Reading a minibinder's interface with TsaE, edit by edit

The surface this binder covers is a patch of strand and neighbouring loops on TsaE, a tRNA threonylcarbamoyladenosine biosynthesis protein from Flammeovirga. The binder has 67 residues and lays two helices against the patch. Every structure and binding effect described here is computed, and nothing has been measured.

Target sequence: MSSKELIIRTNAIEDLGPAAQKVIDFTKGGPTVWLFHGEMGAGKTTFIKEICAALGVIDHVNSPTFALVNEYMTDTADTIYHFDMYRIKDDTEAYDIGFEEYLYSNNLCLIEWPSMVDRLLPDECVDIDIKTLDENSREITIRYV

Starting binder: SEEVRENADKIRKVRKYLRRVKRKAEEVERSYDHYDHYEEYQHLKKLIEKLIELLKKYIKKLKEALQ

Structure prediction before any mutation:
Amino acid sequence: MSSKELIIRTNAIEDLGPAAQKVIDFTKGGPTVWLFHGEMGAGKTTFIKEICAALGVIDHVNSPTFALVNEYMTDTADTIYHFDMYRIKDDTEAYDIGFEEYLYSNNLCLIEWPSMVDRLLPDECVDIDIKTLDENSREITIRYV
Amino acid sequence: SEEVRENADKIRKVRKYLRRVKRKAEEVERSYDHYDHYEEYQHLKKLIEKLIELLKKYIKKLKEALQ
């Protein structure tokens, strides 16, 4: 069966909230491991903040700095895991924190810089690619993998 | 019943997360005096309040499901 995809064009930061809702609707019932691709400064963390807000996360959402993972709770008592693999040297660091336990927990996993842990990823994921078009514009492509 | 199990599971999850946030708040409270931790500490207090309300919500749902 051909994979589904959704393409969203944003022209201002104010468009990210509605875009996040579209992503949530598009991925309902799908894989819980979401992979965020994009160059530095493309807006991966900003978009994750909007997705978490739309899901009812009750804590501050920031990219993990010293730990590889942040854990959030929603206003419906669901758990979300947020990973940033930018500084990882190899996937043994991810393995050592029990990364696979998070992936198979049935909780949403939002992963920035996922290529660093490609060997550890499950077969079914959601790819979210953020492409910079200009200073204020992005093209966000969502695909089932 | 399924409703009882679901609400009990929610209670367990919220309590676990609440313990983690309380521990973080204690760590912030013990920080160096020369750092301004006011905003971080206030945020954690607000988060604790939200988690307590969430816990109350699911305890109420569990009680109703047991009736």
């Amino acid at each position: 069966m051909s994979s589904k995809e959704l393409i969203i064009r944003t022209n201002a930061i104010e468009d990210l909230g509605p875009a996040a809702q579209k992503v949530i609707d598009f991925t309902k019932g799908g894989p819980t491991v979401w992979l965020f691709h994009g160059e530095m400064g493309a807006g991966k963390t900003t978009f994750i903040k909007e997705i978490c807000a739309a899901l009812g996360v009750i804590d501050h959402v920031n990219s993990p700095t010293f730990a590889l993972v942040n854990e959030y709770m929603t206003d419906t008592a669901d758990t979300i895991y947020h990973f940033d693999m930018y500084r990882i040297k190899d996937d043994t660091e991810a393995y050592d924190i029990g990364f696979e336990e998070y992936l198979y927990s049935n909780n949403l996993c939002l992963i920035e810089w996922p290529s660093m842990v490609d060997r550890l990823l499950p077969d079914e994921c959601v790819d979210i690619d953020i492409k910079t078009l200009d200073e204020n514009s992005r093209e966000i492509t969502i695909r089932y993998v | 019943s399924e409703e009882v199990r679901e609400n009990a599971d929610k209670i367990r999850k919220v309590r676990k997360y609440l313990r983690r946030v309380k521990r973080k708040a204690e760590e912030v409270e013990r920080s160096y005096d020369h750092y301004d931790h006011y905003e971080e500490y206030q945020h954690l207090k607000k988060l604790i309040e939200k988690l307590i309300e969430l816990l109350k919500k699911y305890i109420k749902k569990l009680k109703e499901a047991l009736q």

On the target, Glu71, Tyr72, Met73, Thr74, Ala77 and Asp78 lie in strands, while Ile58, Asp59, His60, Asp75 and Thr76 lie in loops. The binder faces them with positions 10 to 20 on its first helix and 43 to 58 on its second. All edits are to the binder. Each step is made on the template, the best design so far, and compared with it.

Weaker or stronger, as predicted: the binder with L44N/L47F?

Prediction: Much weaker. On the binder's second helix, Leu47 rests against the target's Ile58 and Asp59, while Leu44 makes no lasting target contact. The variant has no reliable placement. A bulky ring may fit poorly at 47, or asparagine may unsettle the helix.

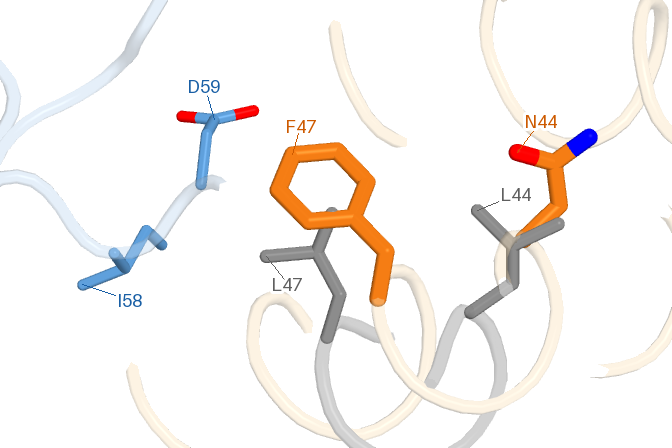
L44N/L47F near the target's Ile58 and Asp59, with old side chains gray, new ones orange and target residues blue. Each close-up shows one of several predicted models, with close polar atoms joined by dashes; the text counts only contacts that most of the models share.

Say we engineer Y17W/L47T into the binder. Do we expect gain, loss or no real change?

Prediction: A large loss. The binder's Tyr17, on the first helix, lies across the target's Glu71, Tyr72 and Met73 and hydrogen-bonds to Asp59 and the Glu71 backbone. Tryptophan keeps all but the backbone bond. The smaller Thr47 loses the target's Ile58, so either edit could be responsible.

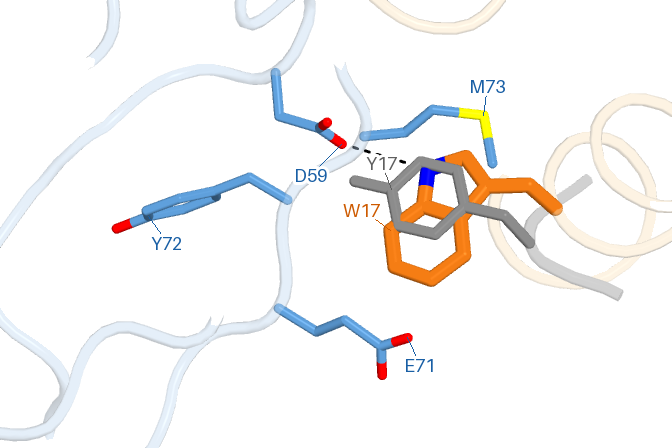
Y17W with the target's Asp59, Glu71, Tyr72 and Met73.

Does V14M/Y58S favour modelled binding or disfavour it?

Prediction: Strongly disfavours it. The binder's Val14 touches the target's Met73 and Ala77, but methionine keeps only Ala77. The binder's Tyr58 covers the target's Thr76 and Ala77 and hydrogen-bonds to the Thr76 backbone, contacts that little serine gives up. The binder's Lys10 and Tyr17 also lose polar contacts, suggesting a wider loosening.

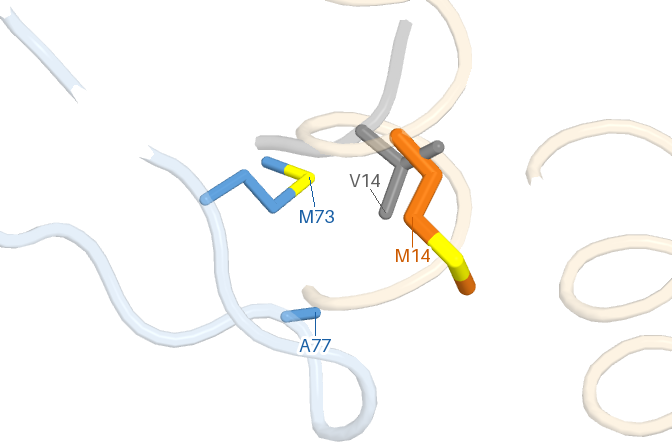
V14M beside the target's Met73 and Ala77.

Can you tell whether K13I/Y17L improves the predicted affinity?

Prediction: No, affinity drops sharply. The binder's Lys13 only grazes the target's Met73 and Ala77, whereas Tyr17 offers a ring and hydrogen bonding that leucine cannot. No dependable pose emerges, and position 17 is the likelier cause.

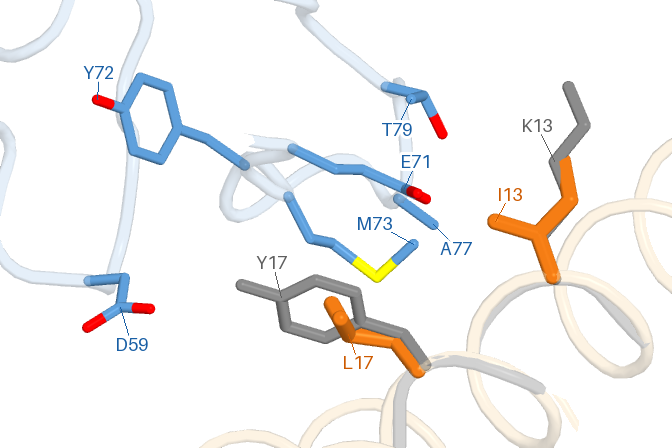
K13I/Y17L laid onto the template's pose, near the target's Asp59, Glu71, Met73 and Ala77.

What is the expected affinity change for K10T/H43Y?

Prediction: A large decrease. The binder's Lys10 touches the target's Ala77, hydrogen-bonds to the Thr76 backbone and forms a salt bridge with Asp78. The binder's His43 hydrogen-bonds to the target's Asp59 and His60. Threonine lacks lysine's reach and charge, tyrosine is bulkier than histidine, and the variant's position is uncertain.

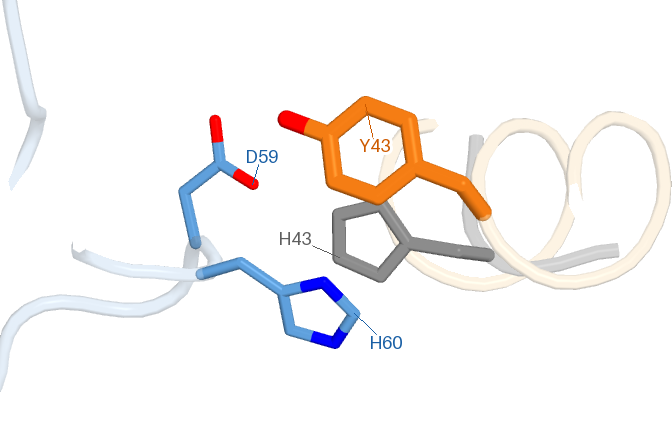
H43Y laid onto the template's pose, by the target's Asp59 and His60.

Is the binder with Y17G/H43K predicted to be weaker or stronger?

Prediction: Far weaker, with no trustworthy pose. Glycine removes the ring that covers the target's Glu71 to Met73, and it tends to destabilise helices. Lys43 might seem a natural partner for the target's Asp59, but the pair shows no sign of such a benefit.

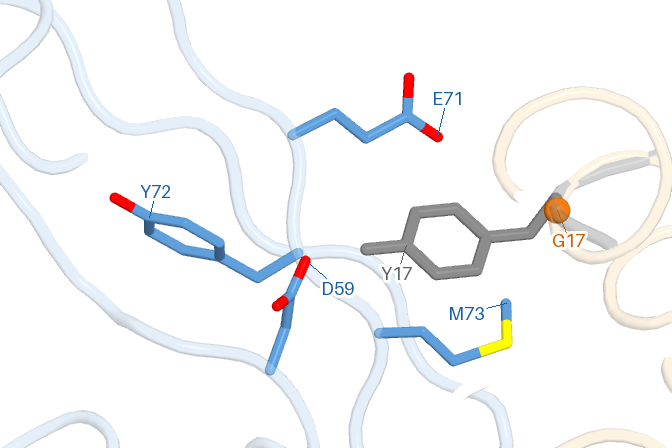
Y17G laid onto the template's pose, facing the target's Asp59, Glu71, Tyr72 and Met73.

Suppose we introduce Y17I/Y58L. Gain, loss or no real change in computed binding?

Prediction: A heavy loss. Both binder tyrosines become aliphatic, and no convincing complex forms. These side chains are still hydrophobic, but lack the flat rings and the hydroxyls that can reach the target's backbone at Glu71 and Thr76.

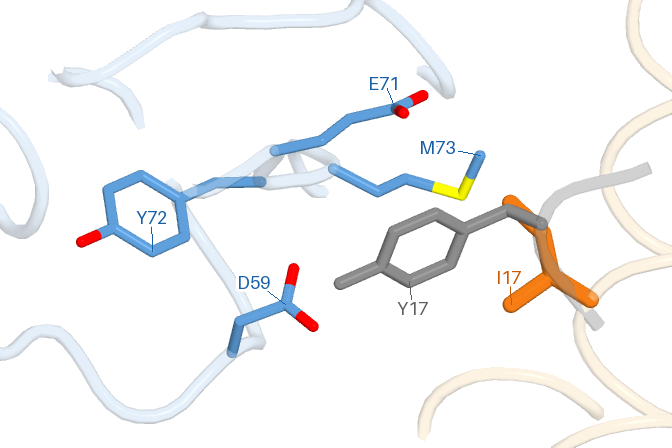
Y17I with the target's Asp59, Glu71, Tyr72 and Met73.

Is K10H/K50L expected to favour binding or disfavour it?

Prediction: Disfavours it, by a wide margin. The binder's His10 still touches the target's Ala77 but loses the bonds to Thr76 and Asp78. On the second helix, Lys50 leans on the target's Ile58, which leucine only brushes. Length may matter at both positions, since lysine's carbon chain also provides packing.

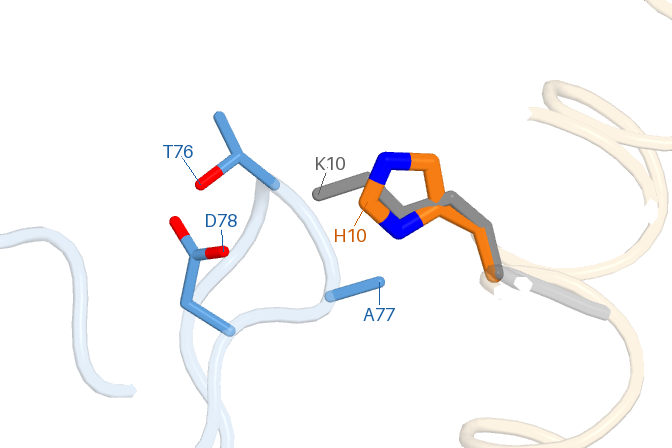
K10H near the target's Thr76, Ala77 and Asp78.

Would you say K10A/Y17F improves the modelled affinity?

Prediction: No, affinity falls steeply, and the pose is unreliable. Phenylalanine keeps the ring at 17 but drops the hydroxyl, while alanine removes the amine that reaches the target's Thr76 and Asp78. With both gone together, the hydroxyl's own worth stays unknown.

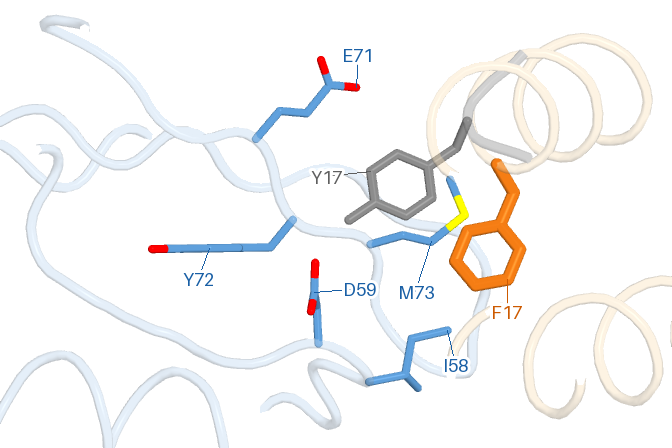
Y17F laid onto the template's pose, with the target's Ile58, Asp59, Glu71, Tyr72 and Met73.

What affinity change should we expect from K13L/K50R?

Prediction: None to speak of, so the template stays. Like the lysine before it, the binder's Leu13 only skims the target's Met73 and Ala77. Arg50, also long and positive, preserves the contact with the target's Ile58.

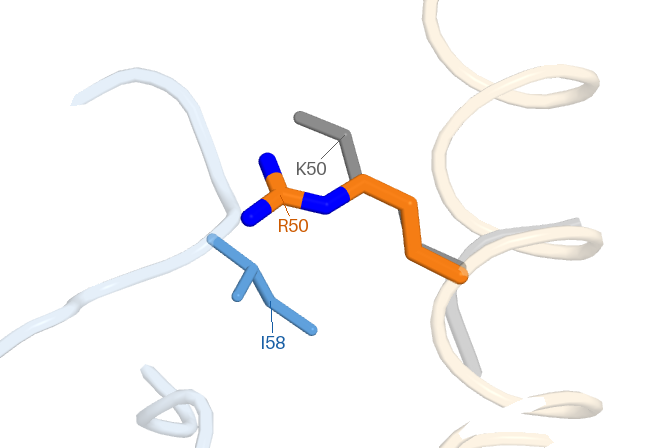
K50R beside the target's Ile58.

Weaker or stronger in the model: the binder with L47I/L54M?

Prediction: Neither, and the edits are not kept. The binder's Ile47 holds the target's Ile58 but releases Asp59. Met54 takes over leucine's contacts with the target's Met73, Asp75 and Ala77. The binder also loses Lys10's salt bridge, Val14's contact with Met73 and His43's hydrogen bond to Asp59, so these appear dispensable here.

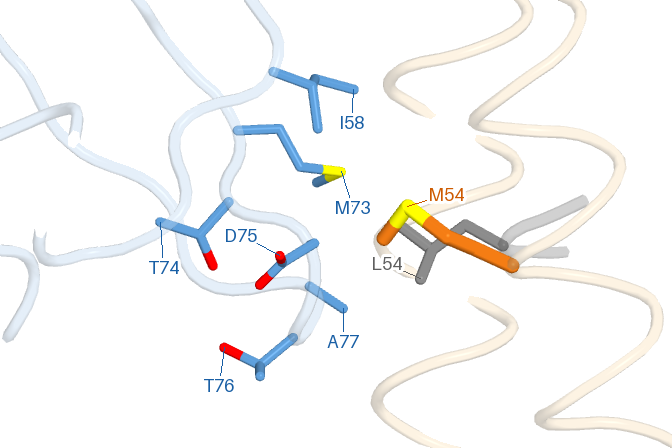
L54M among the target's Ile58, Met73, Asp75 and Ala77.

Say we build in L47A/K57F. Is the forecast gain, loss or no real change?

Prediction: A large loss. The binder's Ala47 no longer engages the target. Lys57 only grazes the target's Asp75, but Phe57 meets the target's Arg119 as the binder adopts a different pose. Losing leucine's hold on the target's Ile58, adding an exposed ring, or both may explain the move.

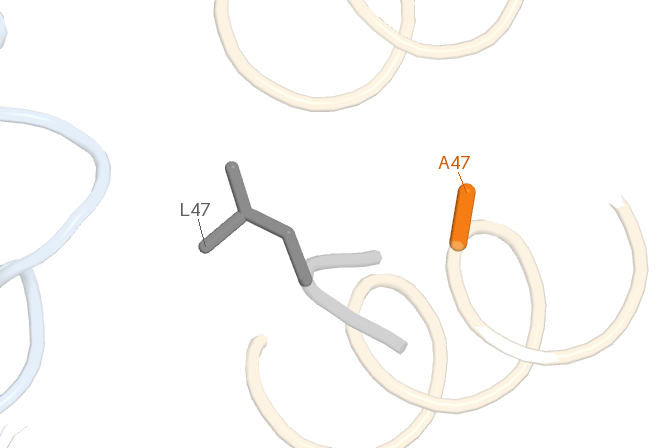
L47A with the old binder laid onto the new pose, and no target residue near enough to draw.

Does K10L/R20H favour predicted binding or disfavour it?

Prediction: Strongly disfavours it, leaving no credible placement. The binder's Arg20 forms a salt bridge with the target's Glu71, which the shorter, mostly neutral histidine is ill suited to keep. Leucine at 10 also gives up a positive charge facing this acidic patch.

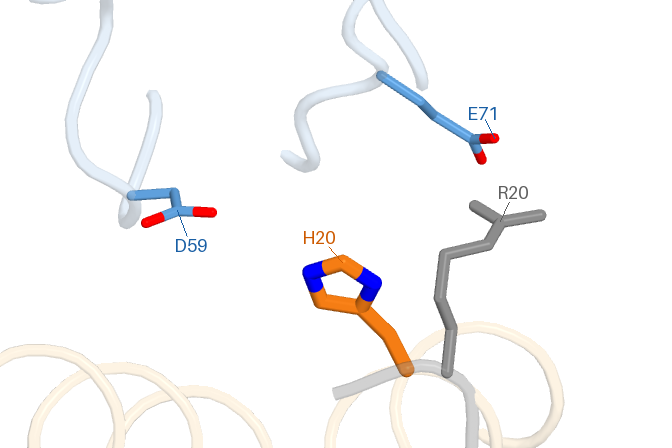
R20H laid onto the template's pose, near the target's Asp59 and Glu71.

Can you say whether K13R/H43D improves the computed affinity?

Prediction: Yes, affinity improves, and this becomes the template. Where lysine hardly engaged, the binder's Arg13 hydrogen-bonds to the target's Ala77 backbone and forms a salt bridge with Asp78. Asp43 gives up histidine's hydrogen bonds and just brushes the target's His60. The binder's Lys57 gains a bond to the target's Asp75 backbone, and Tyr17 trades contact with Tyr72 for packing against Asp59. Arginine's broad, charged tip is a plausible source of the gain, though neither edit is tried alone.

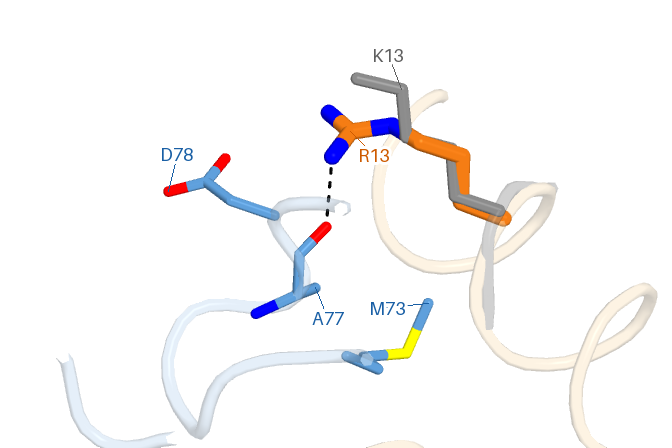
K13R with the target's Met73, Ala77 and Asp78.

What is the expected affinity change for R20A/Y58H on this new template?

Prediction: A large decrease, with the pose in doubt. Alanine cannot form the salt bridge to the target's Glu71, and histidine offers a smaller ring to the target's Thr76 and Ala77. The binder may be losing support at both ends of the patch.

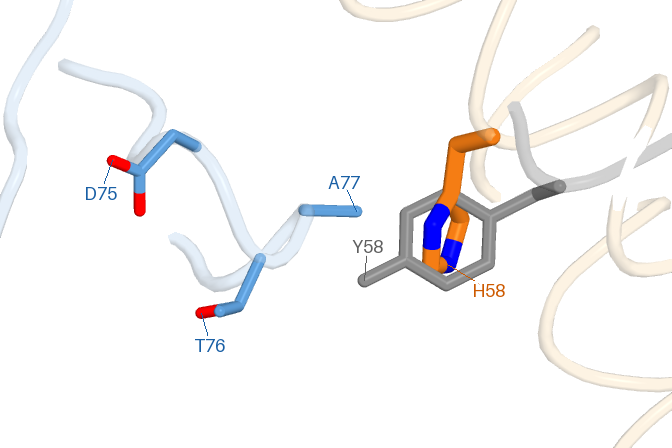
Y58H laid onto the template's pose, by the target's Asp75, Thr76 and Ala77.

Do you expect the binder with Y17R/L51K to be weaker or stronger?

Prediction: Much weaker. In the template, the binder's Leu51 nestles against the target's Ile58 and Met73, and Tyr17 also covers Met73. The variant finds no settled pose, perhaps because charges are costly to bury against these hydrophobic residues, even with acids nearby.

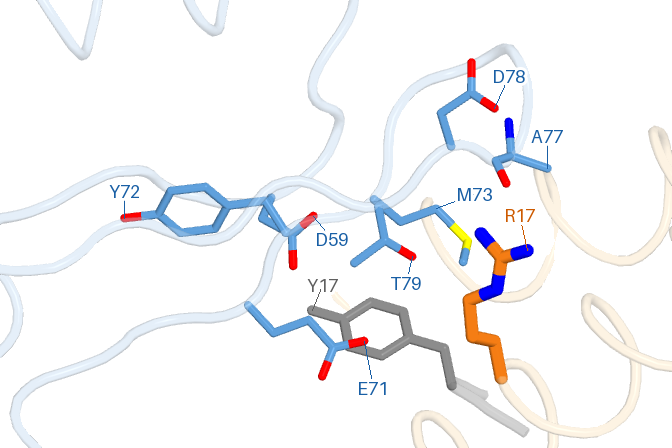
Y17R laid onto the template's pose, with the target's Asp59, Glu71, Tyr72 and Met73.

Suppose we engineer in L47F/K50R. Gain, loss or no real change in predicted binding?

Prediction: A large loss. Both new side chains keep their predecessors' contacts, around the target's Ile58 and Asp59. The binder's Leu51 loses the target's Met73 and Tyr17 shifts from Asp59 to Tyr72, which hardly explains so big a drop. Since K50R was tolerated alongside K13L, the phenylalanine is the likelier cause.

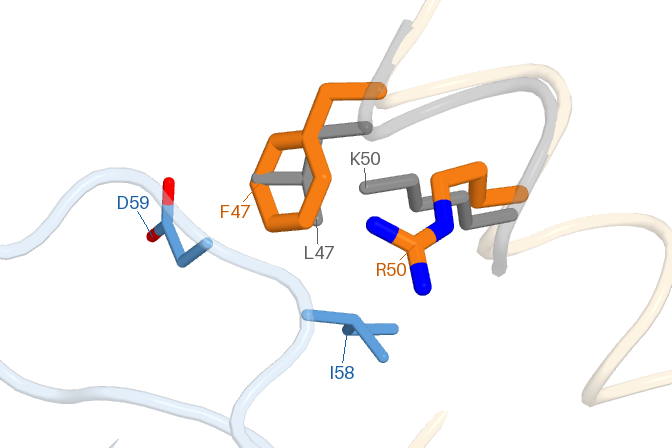
L47F/K50R beside the target's Ile58 and Asp59.

Does the model have K50R/Y58H favouring binding or disfavouring it?

Prediction: Disfavouring it heavily. The binder's Arg50 adds a hydrogen bond to the backbone of the target's Ile58. However, His58 makes only glancing contact with the target's Thr76 and Ala77 and loses tyrosine's backbone bond. The missing tyrosine probably outweighs the new bond.

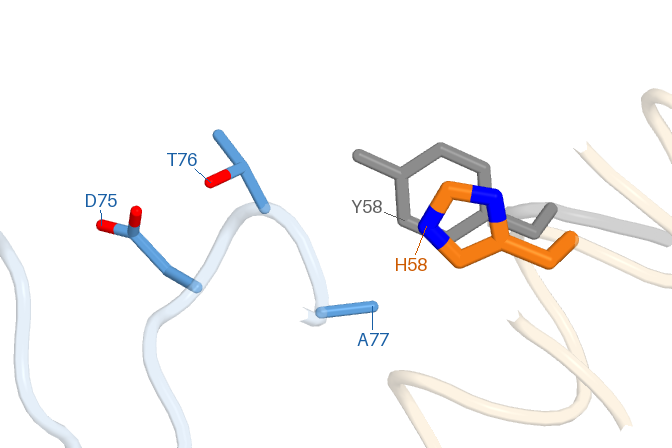
Y58H near the target's Asp75, Thr76 and Ala77.

Could you tell me whether R20K/K46R improves the predicted affinity?

Prediction: Yes, affinity improves, and both edits are kept. The binder's Lys20 preserves the salt bridge with the target's Glu71, and position 46 has no lasting target contact before or after. The binder's Tyr58 even loses its hydrogen bond to the target's Thr76. The contacts do not explain this gain.

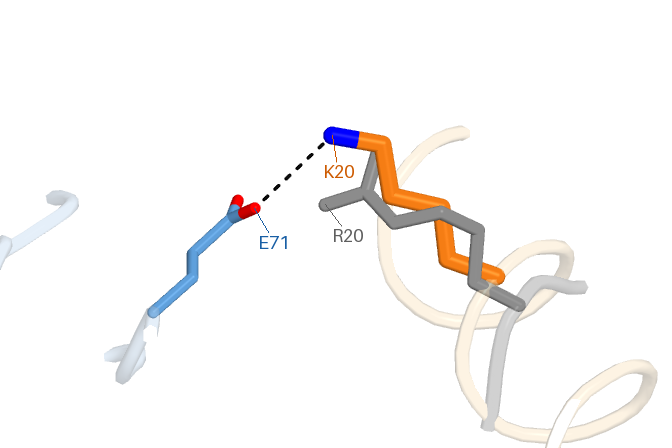
R20K with the target's Glu71.

The best design overall carries K13R/R20K/H43D/K46R. It is predicted to bind far better than the starting binder, with a confidently modelled interface.

Final binder: SEEVRENADKIRRVRKYLRKVKRKAEEVERSYDHYDHYEEYQDLKRLIEKLIELLKKYIKKLKEALQ

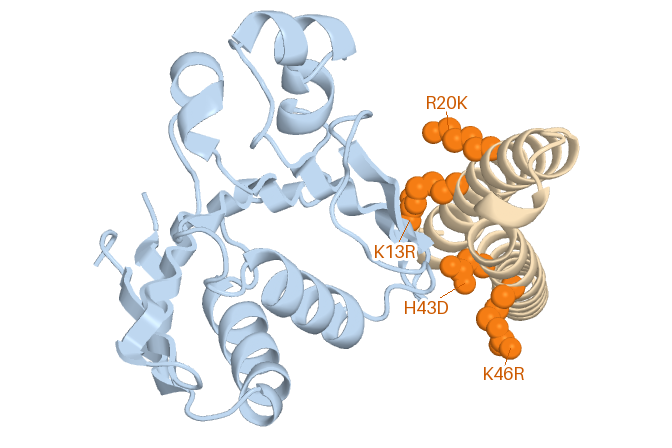
The final complex, with the target pale blue, the binder pale orange and side chains that differ from the start as orange spheres.

What does this target want? Since all edits come in pairs, the lessons for single positions are inferences. The predictions favour a hydrophobic centre, with the binder's Val14, Leu47, Leu51 and Leu54 covering the target's Ile58, Met73 and Ala77. Isoleucine at 47 and methionine at 54 are tolerated together. They also favour tyrosine at 17, across the target's Asp59, Glu71 and Met73, and at 58, against Thr76, where the ring seems to matter more than the hydrogen bond. Every variant replacing either tyrosine fares much worse.

Around that centre, the predictions favour long, positive binder side chains: Lys10 reaching the target's Thr76 backbone, Arg13 at Ala77 and Asp78, lysine or arginine at 20 for Glu71 and at 50 for Ile58, and Lys57 at the Asp75 backbone. Position 43 can do without histidine, and the best design has aspartate there against the target's His60. The changes to avoid are a ring or a small side chain at 47, a charge at 17 or 51, and the loss of positive charge at 10 or 20.